# Nanobody design against a DUF4177 domain protein

The starting design is a 126-residue nanobody (VHH) with no reliably predicted placement on its target, a DUF4177 domain-containing protein from Roseobacteraceae. All structures and binding outcomes here are computed, and none is measured.

Target: MKQFENEVMTFKNGSARDGVKMRDTLSELGLAGWEVVSVVPCDLGSRELMVFLKRELDEAAASQEDAA

Starting nanobody: QVQLQESGGGLVQAGGSLRLSCAASGNTRNILVMGWYRQAPGKERELVASISLRGLTNYADSVKGRFTISRDNAKNTVYLQMNSLKPEDTAVYYCAAADALRGTIYDLEEEDYDYWGQGTQVTVSS

Numbering runs sequentially along each chain, without an antibody scheme. Every substitution is in the binder, and each candidate is built on and compared with the reference, the best design up to that point.

## Candidate 1

Our model estimates that Arg29→Asp + Leu101→Arg leaves binding about the same. The pair reverses a charge in CDR1 and adds one to CDR3. Neither version settles into a dependable pose, so there are no contacts to compare, and the starting design remains the reference.

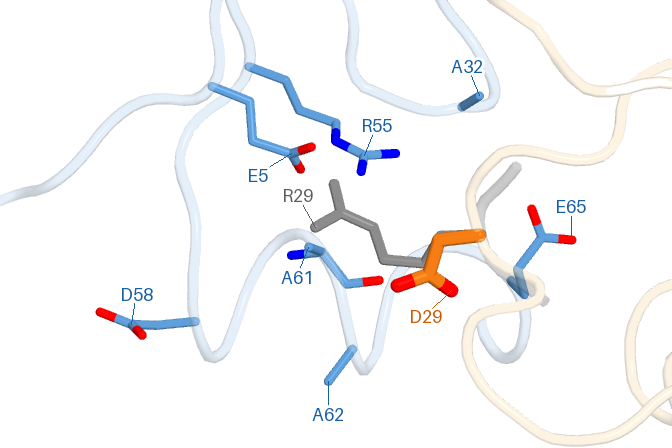
Arg29→Asp near target Glu5, Arg55 and Asp58, with the old side chain gray, the new one orange and target residues blue. Throughout, dashed lines are the polar contacts of just the one model drawn; some don't hold up in repeat predictions, and the text doesn't count them.

## Candidate 2

Arg29→Tyr + Leu32→Asn renders the binder less potent in the prediction. CDR1 trades a positive charge for an aromatic ring and a hydrophobic side chain for an amide. With the placement still uncertain, contacts cannot explain the decline, and the pair is dropped.

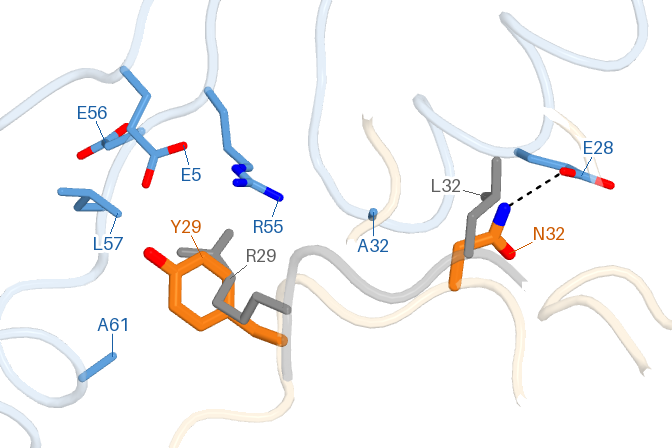
Arg29→Tyr + Leu32→Asn, with target Glu5, Glu28, Ala32 and Arg55.

## Candidate 3

The Asp99→Asn + Ala100→Pro variant is a stronger predicted binder than the reference. A definite pose emerges, in which CDR3's Pro100 rests against Leu29 on a target helix, while Asn99 makes no consistent contact. Proline may stiffen the loop, though removing the charge could matter too. Both are kept.

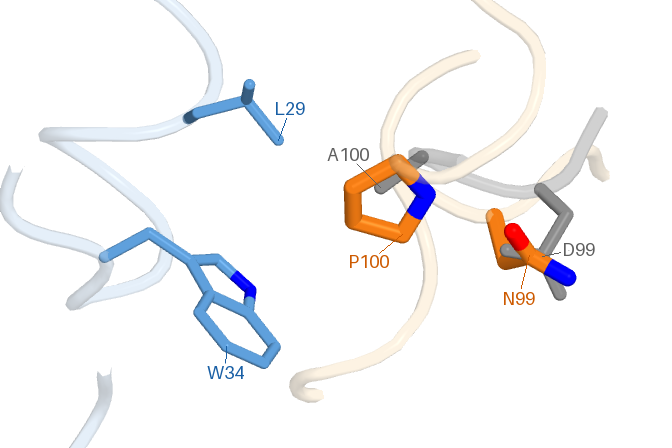
Asp99→Asn + Ala100→Pro, with target Leu29 and Trp34.

## Candidate 4

Leu32→Ile yields a binder predicted to grip the target far more firmly. In CDR1, leucine packs against target Glu28 alone, whereas isoleucine also reaches Leu29. The two side chains are isomers, so the gain probably comes from shape, with branching near the backbone suiting this helical surface. Ile32 joins the reference.

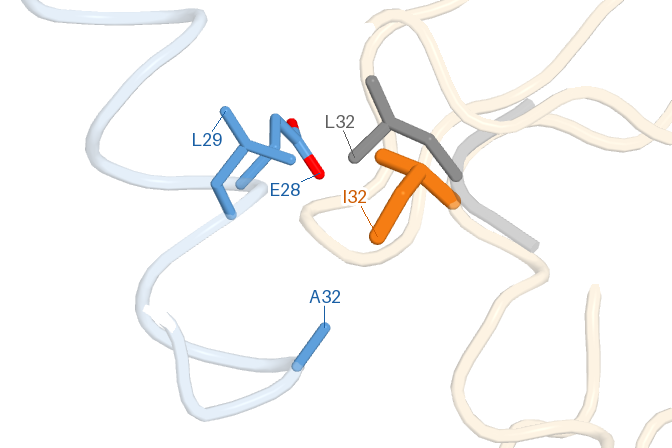
Leu32→Ile, with target Glu28, Leu29 and Ala32.

## Candidate 5

Grafting Arg54→His + Tyr106→Lys onto the reference greatly loosens its modelled grip. In the reference, Arg54 of CDR2 hydrogen-bonds to target Ser27 and Glu28 and lies against Leu31. Tyr106 of CDR3 covers target Lys21 and hydrogen-bonds to Asp24. The candidate has no dependable pose and is discarded. A lysine near Lys21 might be repelled, but either substitution could be responsible.

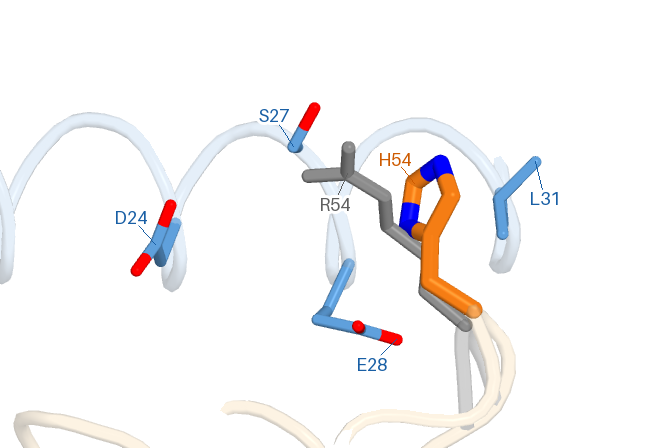
Arg54→His, with target Asp24, Ser27, Glu28 and Leu31.

## Candidate 6

Ile32→Val + Thr104→His leaves the predicted hold on the target looser. The shorter valine retains target Glu28 but loses Leu29. In CDR3, His104 keeps target Lys21 and gains a hydrogen bond to Asp24, but gives up threonine's contact with Phe11. The lost hydrophobic packing may outweigh the new bond. Neither is kept.

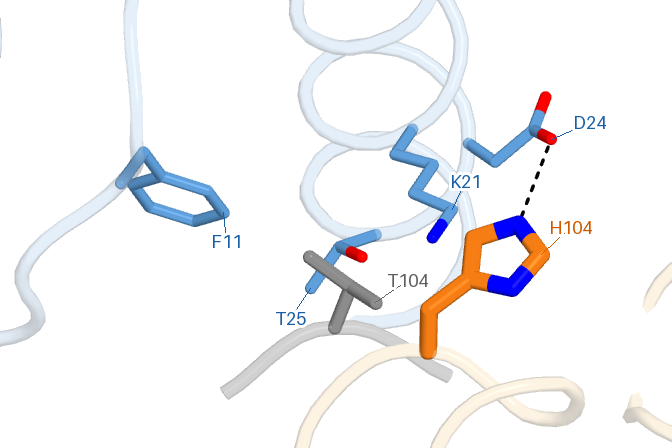
Thr104→His, with target Phe11, Lys21, Asp24 and Thr25.

## Candidate 7

Our model estimates that Ser52→Thr + Leu56→Ile boosts binding. Thr52 preserves serine's hydrogen bond and packing with target Glu28 while adding a methyl group. Ile56 settles against target Asp24, where leucine has no lasting contact. Either β-branched residue may help CDR2 fit the helix, and both carry forward.

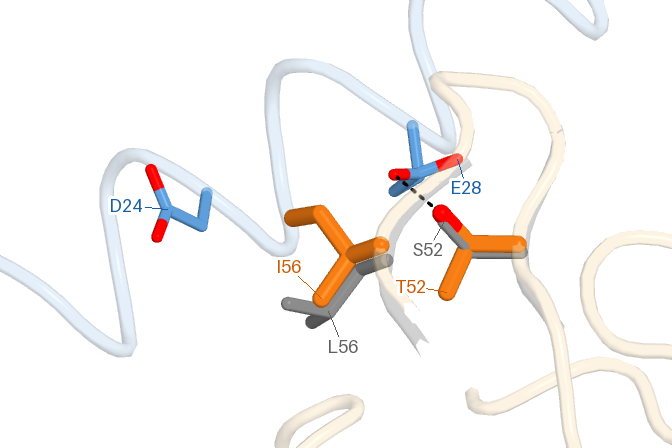
Ser52→Thr + Leu56→Ile, with target Asp24 and Glu28.

## Candidate 8

Asn30→Gln + Arg54→Asn renders the binder much less potent in the model. In CDR1, Asn30 hydrogen-bonds to Arg55 on a target strand, which the longer glutamine only grazes. Asn54 hydrogen-bonds to target Ser27 and Glu28 but lacks arginine's salt bridge to Asp24 and packing on Leu31. With losses at both sites, the cause is ambiguous. The reference stands.

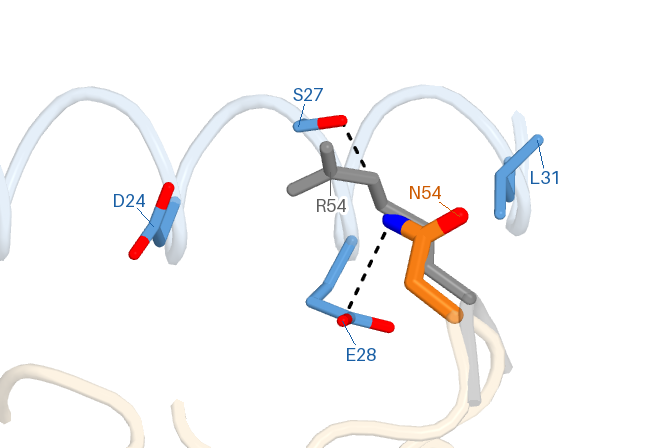
Arg54→Asn, with target Asp24, Ser27, Glu28 and Leu31.

## Candidate 9

The Pro100→Ile + Ile105→Phe variant is computed to be a weaker binder than the reference. Ile100 packs against target Thr25, Glu28 and Leu29, more extensively than proline does. Phe105 still covers target Asp24, Thr25 and Glu28 but loses the backbone hydrogen bond to Thr25. Added bulk may disturb how CDR3 sits, and both are dropped.

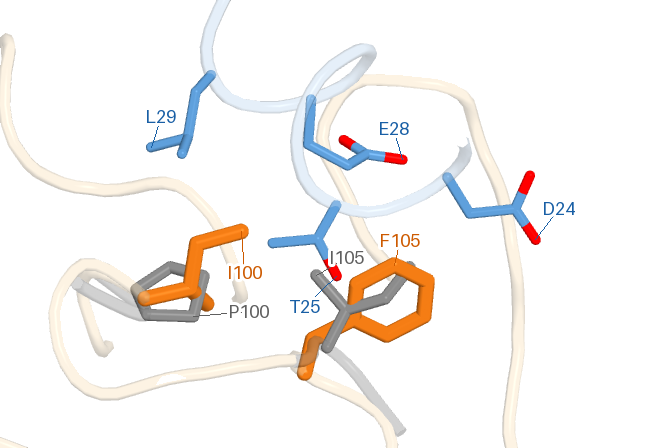
Pro100→Ile + Ile105→Phe, with target Asp24, Thr25, Glu28 and Leu29.

## Candidate 10

Asp107→Ile yields a binder expected to grip the target far less firmly. This CDR3 aspartate forms a salt bridge with target Lys21, whereas isoleucine finds no stable partner. Binder residues Ile32, Ile56 and Thr104 also lose packing, suggesting that the charge pair anchors the wider interface. Asp107 stays.

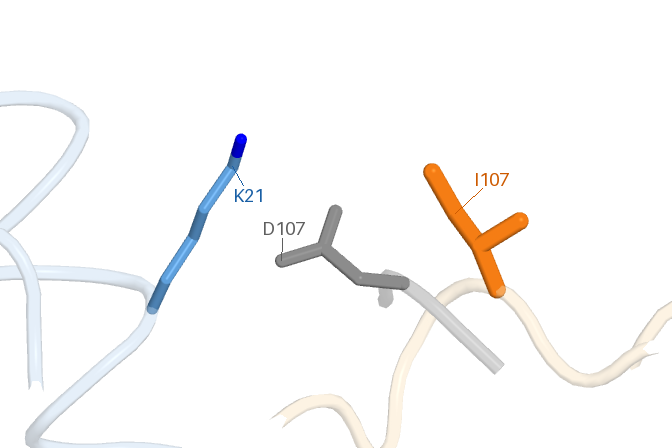
Asp107→Ile, with target Lys21.

## Candidate 11

Grafting Ile32→Gly onto the reference loosens its predicted grip. Glycine has no side chain to lay against target Glu28 and Leu29, and it may make CDR1 more flexible. Contacts shift elsewhere too, with binder Arg54 approaching the like-charged target Arg23. Ile32 is retained.

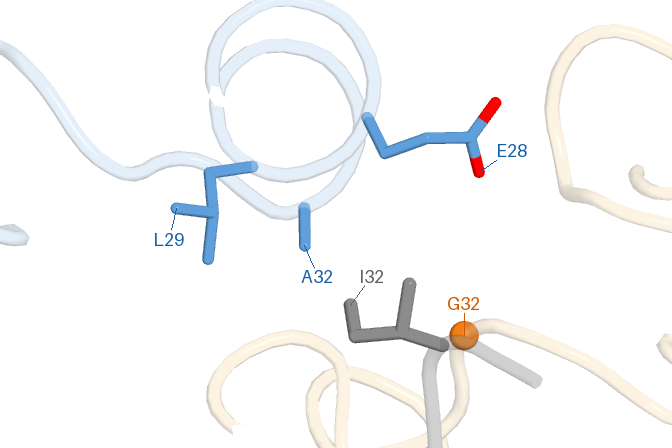
Ile32→Gly, with target Glu28, Leu29 and Ala32.

## Candidate 12

Asn30→Asp + Ile31→Ala leaves the modelled hold tighter. Asp30 turns the hydrogen bond with target Arg55 into a salt bridge at nearly the same side-chain size. Position 31 has no regular contact before or after, while binder Ile32, Pro100 and Leu101 gain packing. The charge pair is a plausible cause, though untested alone. Both enter the reference.

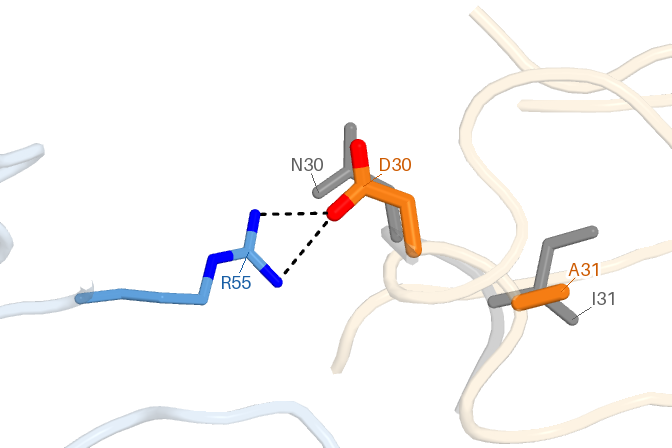
Asn30→Asp + Ile31→Ala, with target Arg55.

## Candidate 13

Our model estimates that Leu53→Glu + Ile105→Leu diminishes binding. In CDR2, Glu53 keeps the backbone hydrogen bond to target Glu28 and the packing on Leu31, but puts a negative charge beside Glu28. Leu105 holds target Asp24 and Thr25 while losing Glu28. Repulsion and poorer fit may both contribute, and neither substitution is kept.

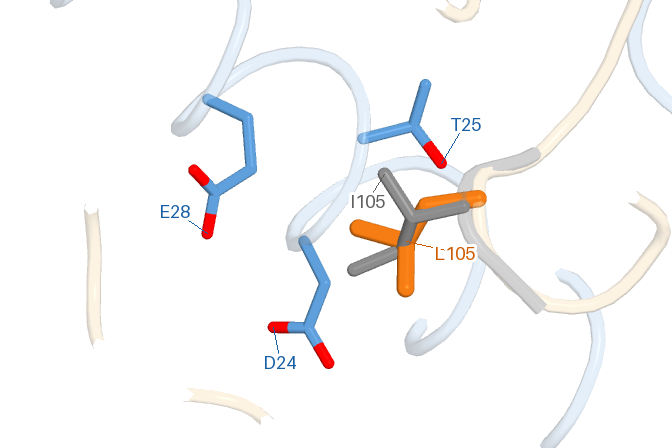
Ile105→Leu, with target Asp24, Thr25 and Glu28.

## Candidate 14

Thr52→Arg + Asn99→Leu renders the binder far less potent in the prediction. Despite its complementary charge, Arg52 merely packs against target Glu28, and threonine's hydrogen bond disappears. Position 99 only brushes target Leu29 and Trp34 in either form. Binder Ile56 and Ile105 lose target Asp24, possibly because arginine crowds the site. The reference is unchanged.

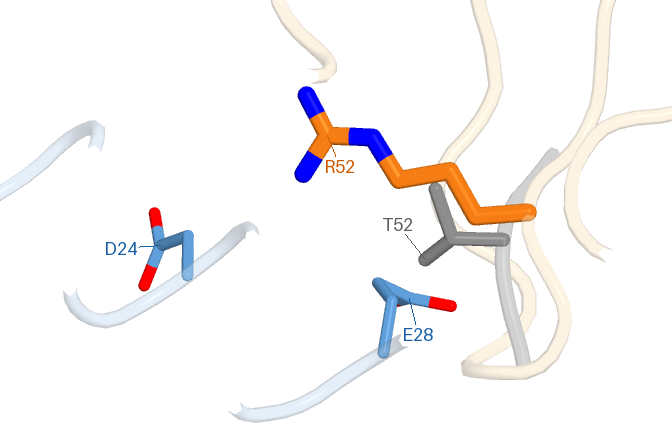
Thr52→Arg, with target Asp24 and Glu28.

## Candidate 15

The Asp30→Tyr + Leu101→Met variant is a weaker predicted binder than the reference. Tyr30 exchanges the salt bridge to target Arg55 for a hydrogen bond to Glu5. Met101 keeps leucine's packing on target Glu7, Leu29 and Trp34 and adds Met9. The lost bridge seems the likelier cost, but both are set aside.

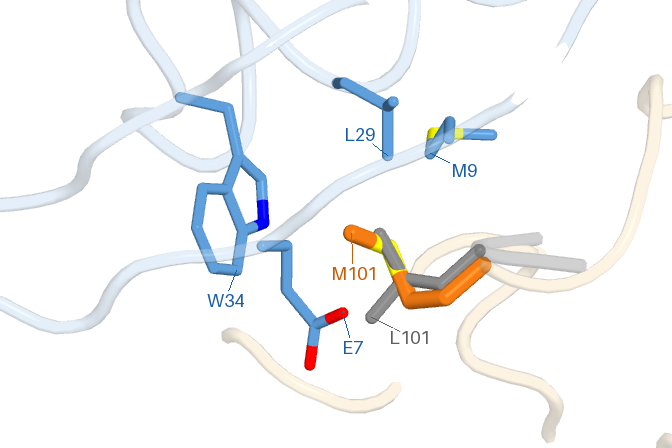
Leu101→Met, with target Glu7, Met9, Leu29 and Trp34.

## Candidate 16

Thr52→Lys + Gly103→Glu yields a binder modelled to grip much less firmly. Like arginine, Lys52 lies against target Glu28 without hydrogen-bonding to it. In CDR3, Glu103 loses glycine's faint contact with target Met9 and Thr25 and adds charge near a largely acidic surface. Binder Ile32, Ile56 and Thr104 also lose packing. Neither substitution carries forward.

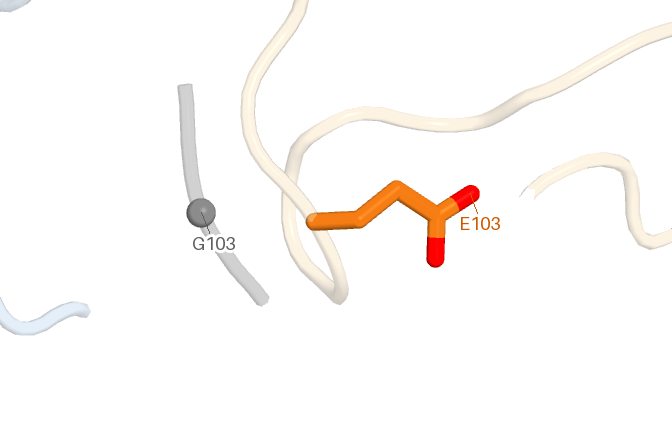
Close-up of Gly103→Glu, with no target residue near enough to draw.

## Candidate 17

Grafting Arg54→Asn + Gly103→Val onto the reference improves its predicted grip. As in candidate 8, Asn54 gives up the salt bridge to target Asp24 and forms side-chain hydrogen bonds with Ser27 and Glu28. Val103, like glycine, only skims target Met9 and Thr25, so contacts do not reveal its role. Both are kept. The result hints that Gln30 hurt candidate 8, although the backgrounds differ.

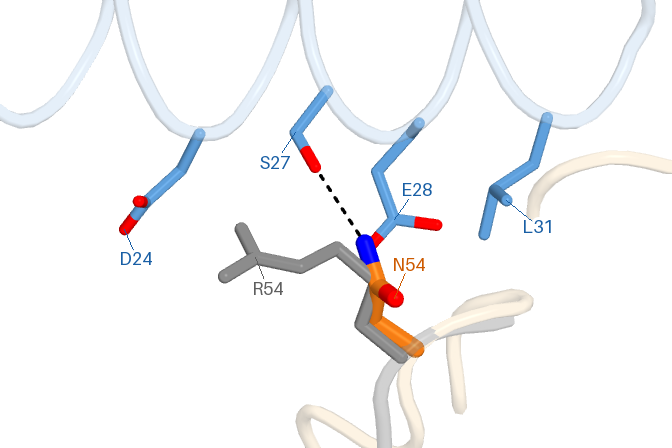
Arg54→Asn, with target Asp24, Ser27, Glu28 and Leu31.

## Candidate 18

Ile32→Ala + Thr52→Gln leaves the computed hold far looser. Alanine loses isoleucine's packing across target Glu28, Leu29 and Ala32, and glutamine loses threonine's hydrogen bond to Glu28. Both now make only glancing contact with Glu28, and binder Asn54 loses its side-chain hydrogen bonds as well. These neighboring interactions appear to support one another. The pair is dropped.

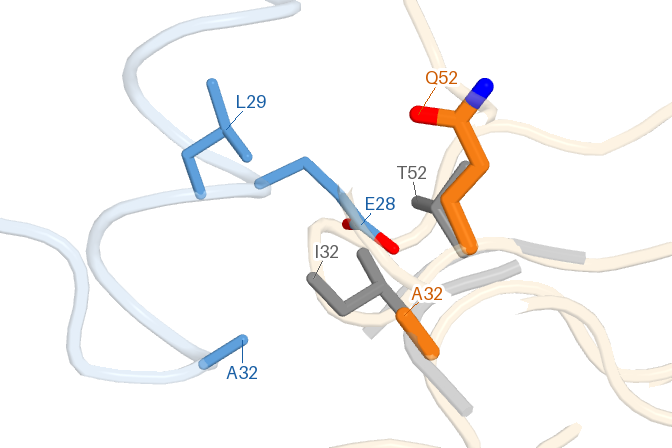
Ile32→Ala + Thr52→Gln, with target Glu28, Leu29 and Ala32.

## Candidate 19

Our model estimates that Arg29→Asp + Asp107→Trp sharply diminishes binding. Binder Arg29 bridges to target Glu5 and Asp58 and hydrogen-bonds to the Glu56 backbone, all of which aspartate loses. Trp107 forfeits the salt bridge to target Lys21. Charge pairing thus fails at both ends of the interface, and the reference stands. Arg29→Asp also appears in candidate 1, but that reference has no settled pose to disrupt.

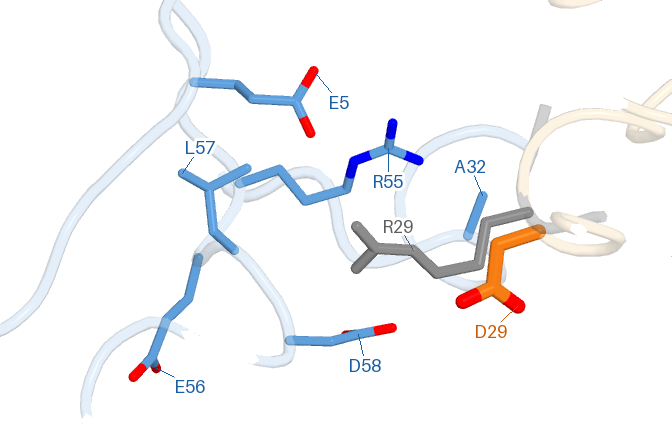
Arg29→Asp, with target Glu5, Arg55, Glu56 and Asp58.

## The final design

Candidate 17 is the best overall, with a confidently modelled interface and far stronger predicted binding than the start. It carries Asn30→Asp + Ile31→Ala + Leu32→Ile in CDR1, Ser52→Thr + Arg54→Asn + Leu56→Ile in CDR2, and Asp99→Asn + Ala100→Pro + Gly103→Val in CDR3.

Final nanobody: QVQLQESGGGLVQAGGSLRLSCAASGNTRDAIVMGWYRQAPGKERELVASITLNGITNYADSVKGRFTISRDNAKNTVYLQMNSLKPEDTAVYYCAAANPLRVTIYDLEEEDYDYWGQGTQVTVSS

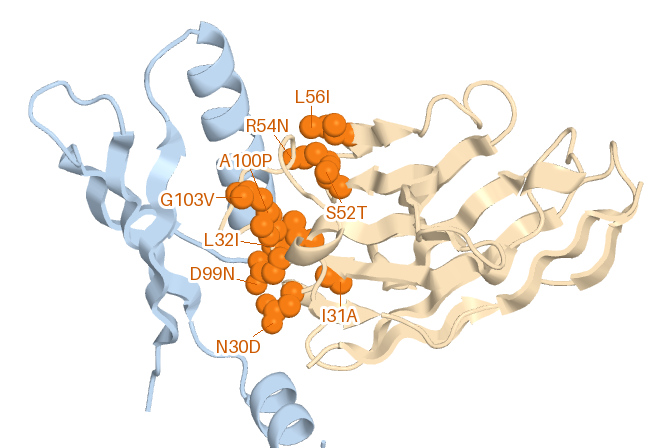
The final complex, with the target pale blue, the binder pale orange and side chains that differ from the start as orange spheres.

## What this target wants from a binder

The predictions favor close packing along the target helix from Lys21 to Ala32, centered on Glu28. Binder position 32 does best with isoleucine, and position 52 with a small hydroxyl side chain, preferably threonine. Asn54 adds hydrogen bonds, while Leu53, Ile56, Pro100 and Ile105 supply nonpolar packing. Leu101 reaches target Trp34, Thr104 meets Phe11, and Tyr106 covers Lys21 and Asp24.

At the edges, the predictions favor complementary charges: binder Asp107 for target Lys21, Asp30 for Arg55, and Arg29 for Glu5 and Asp58.

They disfavor breaking those pairs, shrinking position 32, lengthening position 52, replacing Ile105 with leucine or phenylalanine, and placing an acid beside target Glu28. Only positions 32 and 107 are tested singly, so the other preferences remain inferences from paired substitutions and modelled contacts.